A minibinder against an Ig-like SoxY domain

The target is an Ig-like SoxY domain-containing protein from Gammaproteobacteria.

Target sequence: MNRRNFLKKSFLTAAVFATTASLLVIPKKTFAAWPKKSFDITDLGESIKSVYGHNDTTETTKVKLKAPDIAENGAIVPINIKTSLKNVESIMLFIENNPQPLSSGYNLTSKSVPSIGTRVKMGKTSNVIAAVKSDGKVYTASKEVKVTIGGCGG

Starting binder sequence: DLRVTYTLTEDSDGNAVLTITYEDEDDPSKKTTYEITFNSLFDWSGMEVYQNFDGKAYRIILEKQ

Predicted structure:
């Protein structure tokens, strides 16, 4: 007798599917709320200040940043971020030694689960910093990722 | 310059997968694809994704149709 396997083949899609989202992305300078200018900043501290309006951040183990110790392909380094913090407003990802440290960001809704798996480009060994805004405060976790020479495209 | 397309699919664990492709309109052999995975309980409608690609910032707004 078998403990089981129930086949959830009725893997019924939980609500998110292959759907057509807008295919048109126009390079725009329009919109007021998103941190477009922050992506042009070359200093880590200034990029953080540009995104949030301040540099007051708190490190916490409640932000879980998963990244490899050594990236064999610096062009596509896998990063996972999740957090137990409540009321998460955004998740931002900074790569300290990239020419523009702000690499990617996610503006969430009250219905979003703050758990993201993504990939980033790292030109060389760098700290990777995950910044999570929760209830108006910014929390961080960081990890150094070593990029091998053979894995770095540029 | 760049044509940006994306698809949203589901992986075998039930996670939503956003695949973003950046393609040079003048040279289709120059394309780069990123996959972003969201937790399986994720309601992605209204979420925005910001990404640096080739020194430029892009905003992708996710809406359920």
């Amino acid at each position: 007798m078998n403990r089981r396997n129930f086949l959830k083949k009725s893997f019924l899609t939980a609500a998110v599917f292959a759907t057509t989202a807008s295919l048109l992305v126009i390079p725009k300078k329009t919109f007021a709320a998103w941190p477009k200018k922050s992506f042009d900043i070359t200093d880590l501290g200034e990029s953080i200040k540009s995104v949030y309006g301040h540099n007051d951040t708190t490190e916490t183990t409640k932000v879980k940043l998963k990244a490899p110790d050594i990236a064999e392909n610096g062009a596509i380094v896998p990063i996972n971020i999740k957090t137990s913090l409540k009321n998460v407003e955004s998740i931002m990802l900074f790569i300290e030694n990239n020419p523009q440290p702000l690499s990617s960001g996610y503006n969430l809704t009250s219905k979003s689960v703050p758990s993201i798996g993504t990939r980033v480009k790292m030109g060389k060994t760098s700290n990777v910093i995950a910044a999570v805004k929760s209830d108006g405060k910014v929390y961080t976790a960081s990890k150094e990722v070593k990029v091998t020479i053979g894995g770095c495209g540029g | 310059d760049l044509r940006v397309t994306y698809t949203l699919t589901e992986d075998s664990d039930g996670n939503a997968v956003l695949t973003i492709t950046y393609e040079d309109e003048d040279d289709p052999s120059k394309k780069t694809t990123y996959e972003i995975t969201f937790n399986s309980l994720f309601d992605w409608s209204g979420m925005e994704v910001y990404q640096n690609f080739d020194g430029k910032a892009y905003r992708i707004i996710l809406e359920k149709q």

All structures and rankings here are computed predictions, and none is a laboratory measurement.

The first trial makes two mutations in binder loops, D43→E and K64→R, and ranks about level with the starting design. The longer glutamate keeps the contact with target K111 and adds packing and a backbone hydrogen bond to target S112, while the arginine grazes target F11. The binder shifts, however, and its F42 leaves S112, so gain and loss may cancel. The starting design remains the current lead.

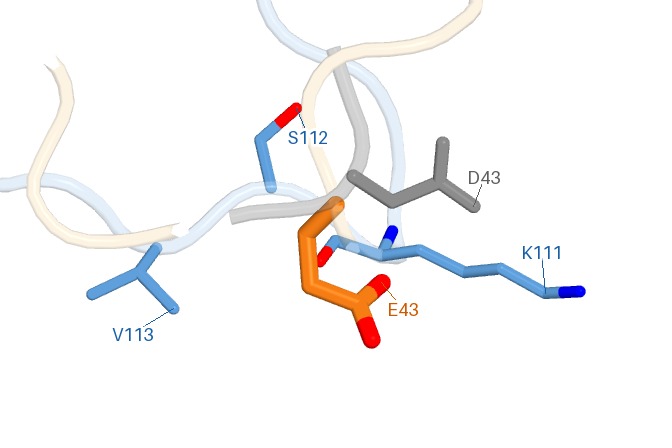
Binder D43→E beside target K111, S112 and V113, with the old side chain gray, the new one orange and target residues blue. Each close-up shows one of several predicted models, with close polar atoms joined by dashes; a bond that most other predictions lack is treated as absent in the text.

The second trial combines F42→V, Y50→Q, A57→Y and R59→L, and ranks far lower. In the current lead, Y50 on strand 4 lies against target W34, P35, F39, M92, G105 and N107. Binder A57 and R59 also meet W34, and binder F42 covers target S112 and V113. The variant cannot be placed reliably on the target. Removing two aromatic rings from the interface is a plausible cause, though the four mutations cannot be separated.

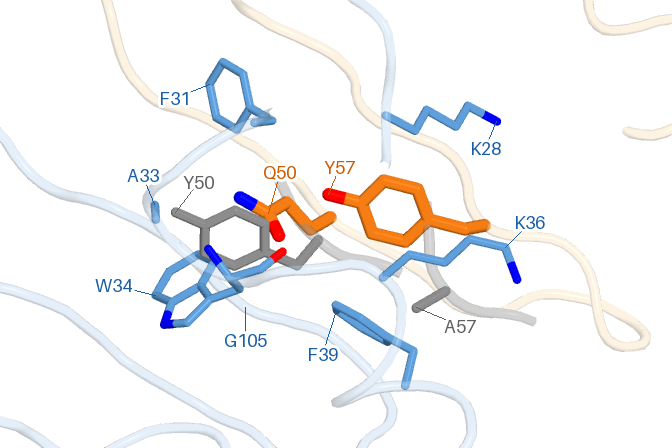
Binder Y50→Q and A57→Y, with target W34, K36, F39 and G105.

With Y58→W and R59→K on strand 5, the design ranks lower. The tryptophan rests on target T20, and the lysine keeps contact with target W34 while forming a backbone hydrogen bond to target T19. In the altered pose, binder F42 loses target S112 and binder N52 loses its hydrogen bond to target Q100. The new contacts apparently do not repay the rearrangement.

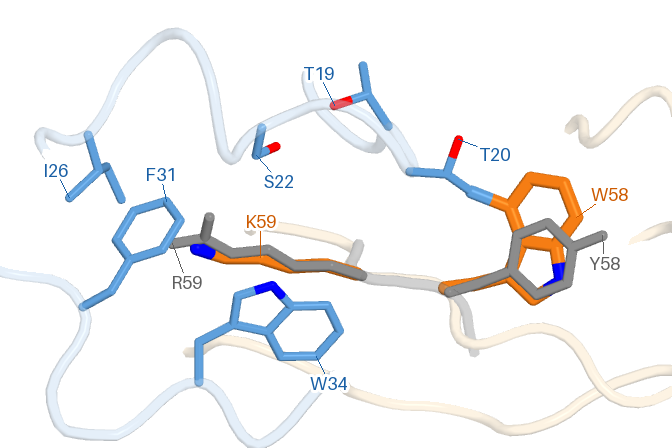
Binder R59→K and Y58→W, with target T19, T20 and W34.

Pairing A57→V with R59→I ranks far lower. Both original residues touch target W34, but the valine meets only target F39 and the isoleucine only target P35. New hydrogen bonds form to target N107 and S22, yet those to target S115 and Q100 break, and binder Y50 parts from target M92. Side chains that branch close to the backbone may keep this strand from settling over W34.

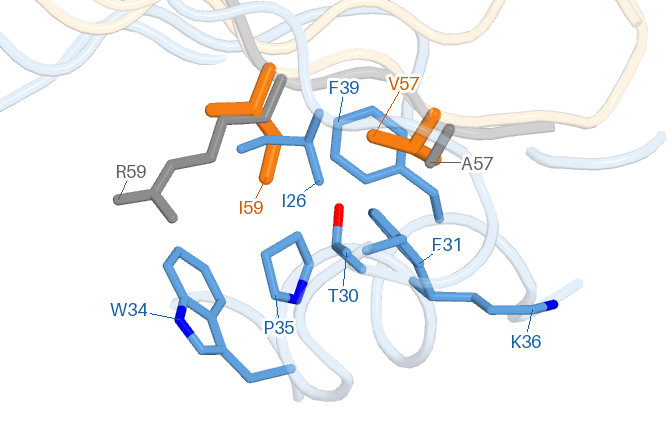
Binder R59→I and A57→V, with target W34, P35 and F39.

The fifth trial, L41→Y with Q51→K, ranks lower. Neither original residue has more than a glancing contact. The tyrosine in the loop finds no lasting partner, and the lysine on strand 4 leans on target S104. Elsewhere, binder I36 comes off target T118, binder F42 comes off target S112, and the hydrogen bond to target Q100 is lost. Even peripheral mutations seem able to disturb how the binder sits.

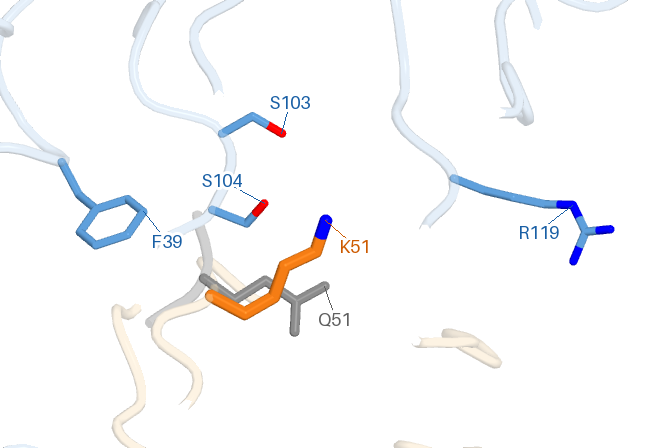
Binder Q51→K, with target F39, S103 and S104.

A variant carrying F42→L, W44→Y, Y50→V and Q51→I ranks far lower. The valine keeps the backbone pairing with target G105 and still touches target W34 and F39, but gives up the tyrosine's contacts with target P35, M92 and N107. The leucine at 42 loses hold of the target, and positions 44 and 51 remain marginal. A salt bridge appears between binder E35 and target R119, but probably cannot replace so much aromatic packing.

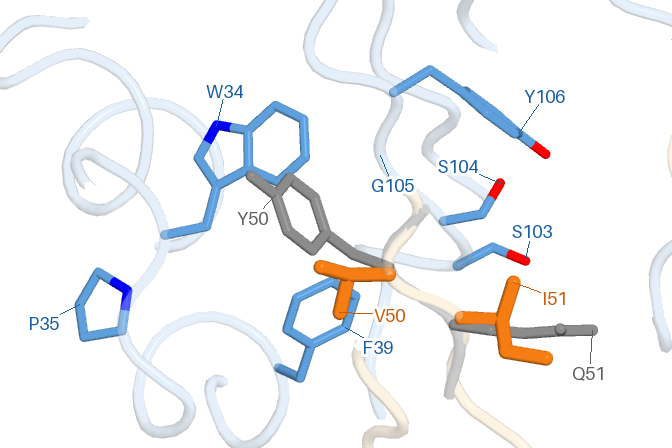
Binder Y50→V and Q51→I, with target W34, P35, F39 and G105.

Next come Y6→R, D11→E, I36→Y and V49→L, which together rank lower. The first two lie on strand 1, out of steady contact. On strand 3, binder I36 spans target Y106 and T118, whereas the tyrosine keeps only T118. The leucine at 49 meets Y106 as the valine does. Binder F42 and N52 also shed contacts as the pose changes, suggesting that added bulk fits poorly around target Y106.

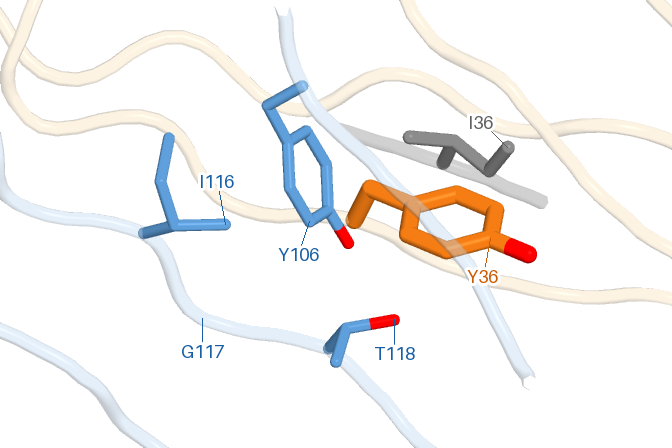
Binder I36→Y, with target Y106, I116 and T118.

The eighth trial introduces L8→I, Y34→R, E35→P and L41→N. It ranks higher and becomes the current lead, with all four mutations carried forward. Position 8 stays off the target, position 41 still brushes target V113, and positions 34 and 35 on strand 3 give up faint contacts with target R119. Binder I36 loses target T118 as well. These contacts do not explain the gain, which might instead come from the binder's own conformation.

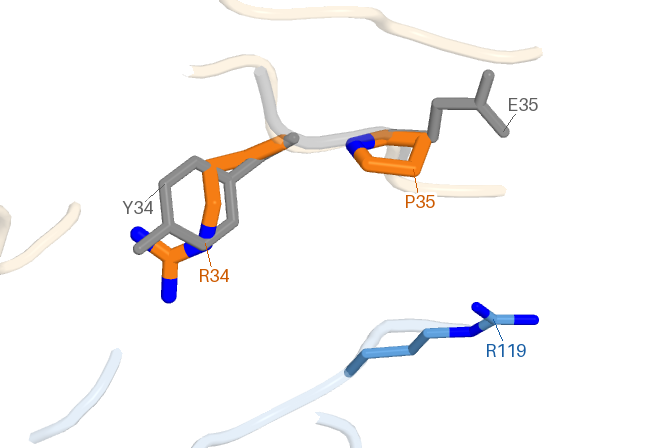
Binder E35→P and Y34→R, with target R119.

On this new background, I8→Q with T37→Y ranks far lower. Binder T37 pairs backbone to backbone with target G117, and the tyrosine exchanges that for packing and a hydrogen bond to target R119. Its neighbours let go too, binder F38 from target I116 and binder N39 from the backbone of target S115. The strand pairing appears to come apart, although the glutamine, which has no steady target contact, could also unsettle the fold.

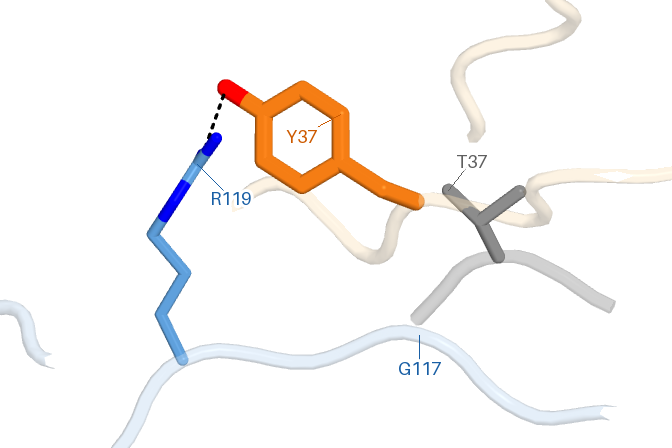
Binder T37→Y, with target G117 and R119.

The design ranks lower with R3→I, E25→D, I36→V and E48→D.

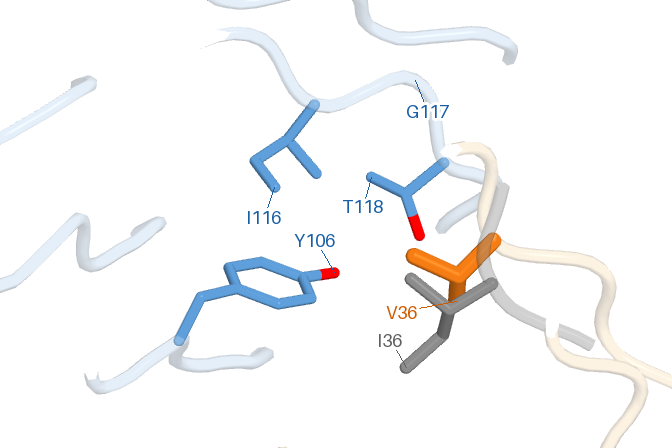
Binder I36→V, with target Y106, I116 and T118.

Those four mutations leave the contacts much as they are, which offers no clear explanation: binder positions 3 and 25 stay off the target, the valine still meets target Y106, and the aspartate at 48 keeps the backbone bond to target N107.

The eleventh trial brings together Y6→E, F38→Q, R59→E and K64→M, and ranks far lower. No dependable complex is predicted. In the current lead, binder F38 lies on target I116 and binder R59 on target W34, while the other two positions make no lasting contact. Glutamine is a poor substitute for a nonpolar ring, and a carboxylate suits a tryptophan face less well than arginine does, so either mutation could contribute.

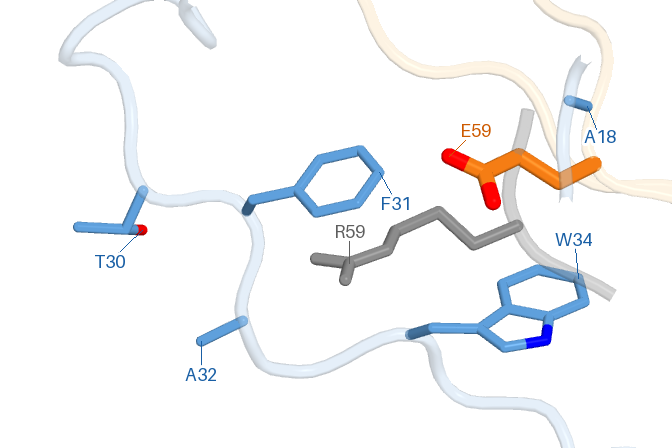
Binder R59→E, with target F31, A32 and W34.

Combining N39→W, W44→Y, E48→S and I61→L gives a far lower rank and leaves the binder's placement uncertain. Of these positions, only binder N39 and E48 engage the target in the current lead, through backbone hydrogen bonds to its S115 and N107 respectively. Tryptophan may be too large for a loop that runs so close to S115, but without a reliable pose this remains conjecture.

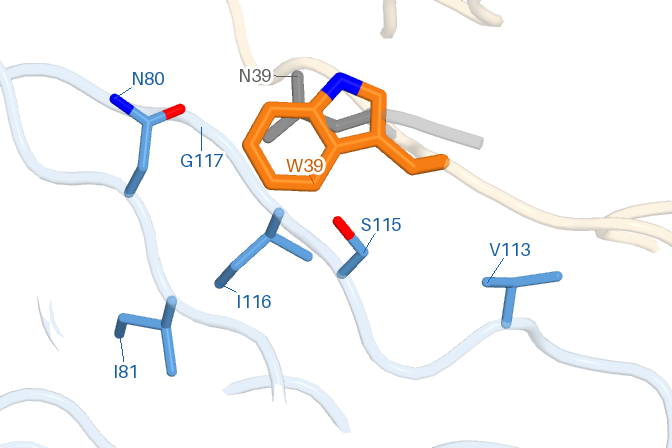
Binder N39→W overlaid on the earlier pose, with target V113, S115 and I116.

The pair E10→M and Y50→E ranks far lower, and the variant has no trustworthy pose. Binder position 10 has no steady contact in the current lead, so suspicion falls on position 50. Glutamate there would replace a broad ring with a charge among the largely nonpolar target residues W34, P35, F39 and M92. The glutamine and valine variants likewise suggest a need for the ring, though each carries other mutations.

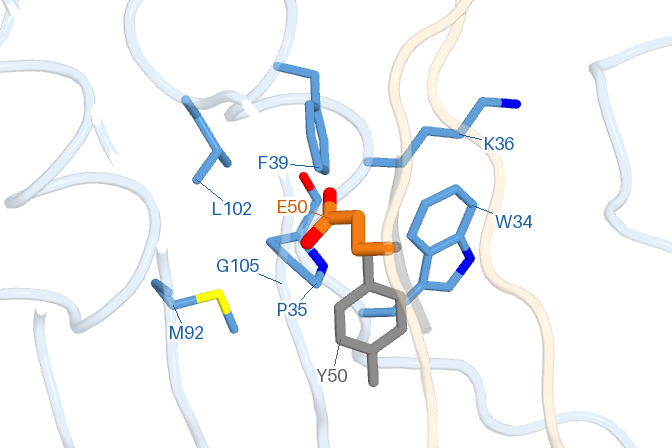
Binder Y50→E overlaid on the earlier pose, with target W34, P35, F39 and M92.

In the fourteenth trial, T7→Q, I8→L, F38→I and E48→W rank far lower. The tryptophan keeps the backbone bond to target N107 and adds packing against target A33, W34 and N107. The isoleucine at 38, however, loses target I116 and only skims target S115. Positions 7 and 8 stay out of contact. Extra surface on strand 4 seems not to compensate for the phenylalanine on strand 3, and the tryptophan may carry its own cost.

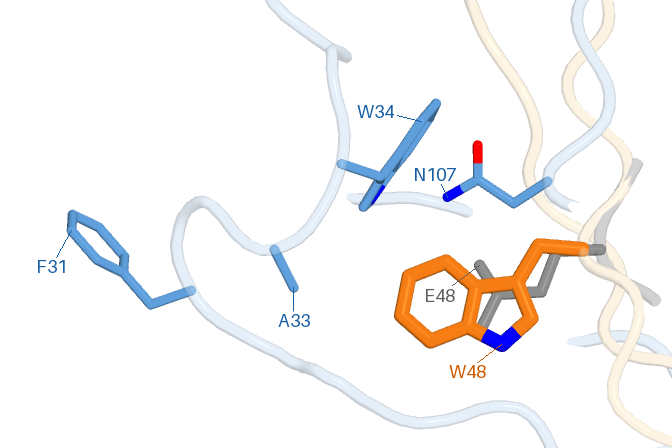
Binder E48→W, with target A33, W34 and N107.

With Q51→L and A57→Y, the design ranks far lower. Position 51 touches the target only lightly in either form. The small alanine fits against target W34 and F39, whereas the tyrosine lies on target K36. Binder Y50 loses target P35, and binder N52 loses its backbone pairing with target S103. Like the earlier valine and tyrosine variants, this suggests little spare room at position 57.

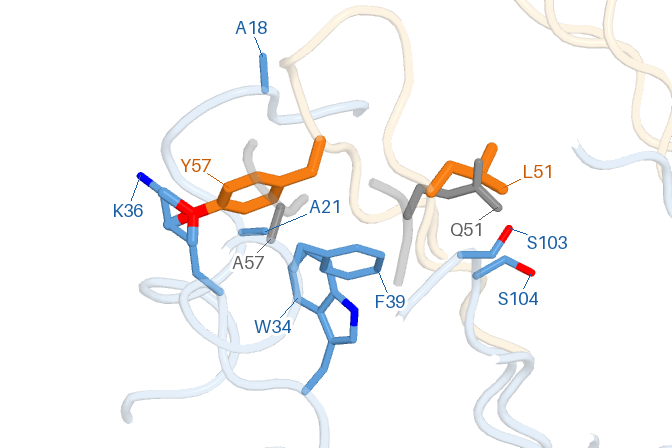
Binder A57→Y and Q51→L, with target W34, K36, F39 and S103.

The sixteenth trial, S45→D with N52→R, ranks higher, and both mutations enter the current lead. The arginine gives up asparagine's hydrogen bonds to target Q100 and S103, but reaches the backbone of target F39 and L102 and lies along F39 and Q100. The aspartate in the loop, like the serine, only grazes target T109. Meanwhile binder I36 regains target T118, and binder D43 forms a backbone hydrogen bond with target S112. Either mutation could underlie the improvement.

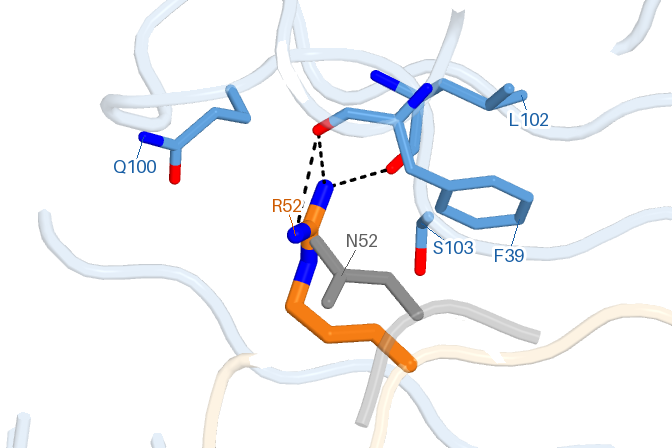
Binder N52→R, with target F39, Q100, L102 and S103.

Adding F38→W and E48→S lowers the rank. In the current lead, binder F38 nestles among target Y106, P114 and I116, and the larger tryptophan retains only I116. The serine preserves the backbone bond to target N107, while target S112 passes from binder F42 to binder M47. Shape seems to matter at position 38 as well as aromatic character, though losing the glutamate may also count.

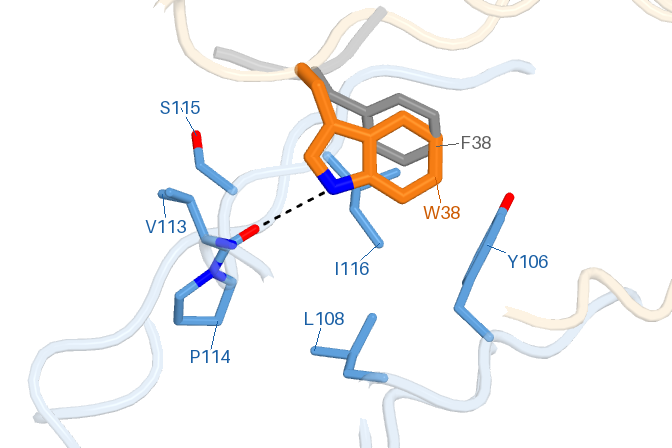
Binder F38→W, with target Y106, P114 and I116.

The eighteenth trial couples N39→S with the reversion R52→N. It ranks higher and takes over as the current lead. Binder N39 has only a loose touch in the preceding lead, whereas the serine sits against target S115 and makes two hydrogen bonds to its backbone. The restored asparagine pairs with target S103 again, and binder G55 gains a backbone hydrogen bond to target Q100. A small hydroxyl side chain plausibly suits this close approach, although its effect is not isolated. Arginine at 52 is evidently not required for a higher rank.

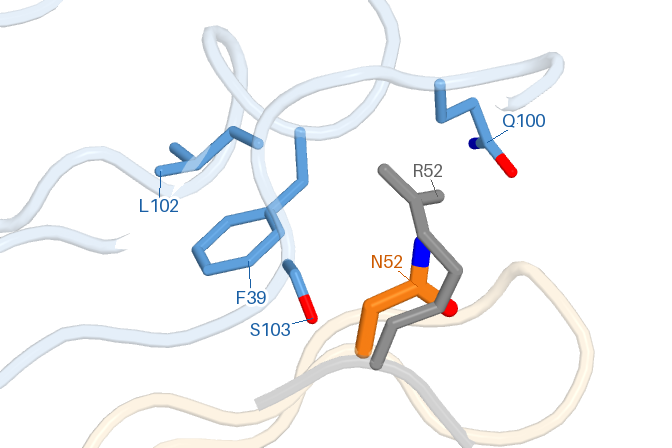
Binder R52→N, with target F39, Q100, L102 and S103.

The combination of W44→V and E48→L ranks far lower and is not kept. Position 44 has no lasting target contact before or after, and the leucine keeps the backbone bond to target N107 while adding packing there. The losses lie elsewhere: binder F38 leaves target Y106 and P114, and binder S39 loses one hydrogen bond to target S115. The tryptophan may support the loop between the two contacting strands, or the glutamate may help set their position.

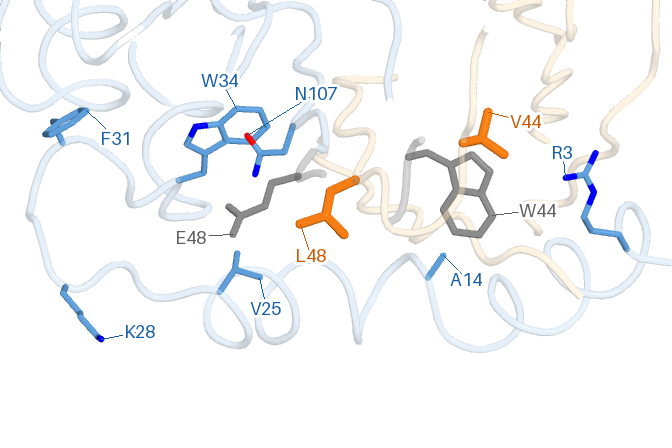
Binder E48→L and W44→V, with target F31, W34 and N107.

The best design overall comes from the eighteenth trial. It carries L8→I, Y34→R, E35→P, N39→S, L41→N and S45→D, ranks far higher than the start, and has a confidently predicted interface.

Final binder sequence: DLRVTYTITEDSDGNAVLTITYEDEDDPSKKTTRPITFSSNFDWDGMEVYQNFDGKAYRIILEKQ

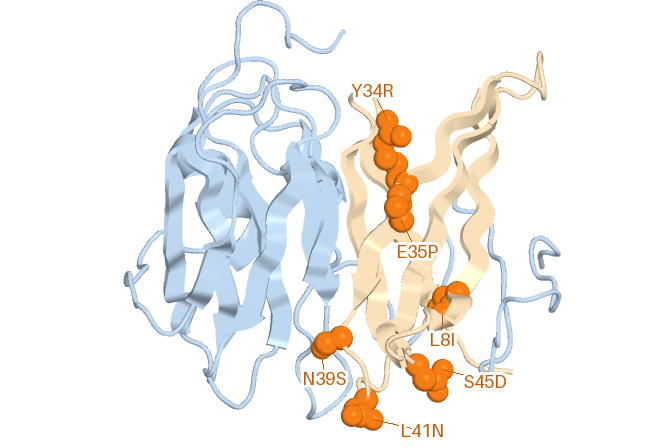
The whole final complex, with the target pale blue, the binder pale orange and side chains that differ from the start as orange spheres.

The predictions favor a binder that pairs its backbone with two stretches of this target. Binder T37 and S39 bond to target G117 and S115, while binder E48, Y50 and N52 bond to target N107, G105 and S103. Two aromatic side chains appear to carry much of the packing: tyrosine at 50 against target W34, P35, F39 and M92, and phenylalanine at 38 among target Y106, P114 and I116. Around them, the favored design has medium-sized nonpolar residues at 36, 47 and 49 over target Y106 and L108, and phenylalanine at 42 by target S112 and P114. It places alanine at 57 and arginine at 59 against target W34, and short polar residues at 39 and 45 beside target S115 and T109.

The predictions disfavor replacing either central ring, adding bulk at binder positions 37, 39 or 57, and trading backbone pairing for new side-chain contacts. Every variant that alters binder W44 or E48 also ranks lower, so a side chain with little direct contact is not necessarily free to change. Because all the mutations come in groups, these preferences are inferences, best supported where different substitutions agree, as at binder positions 38, 50 and 57.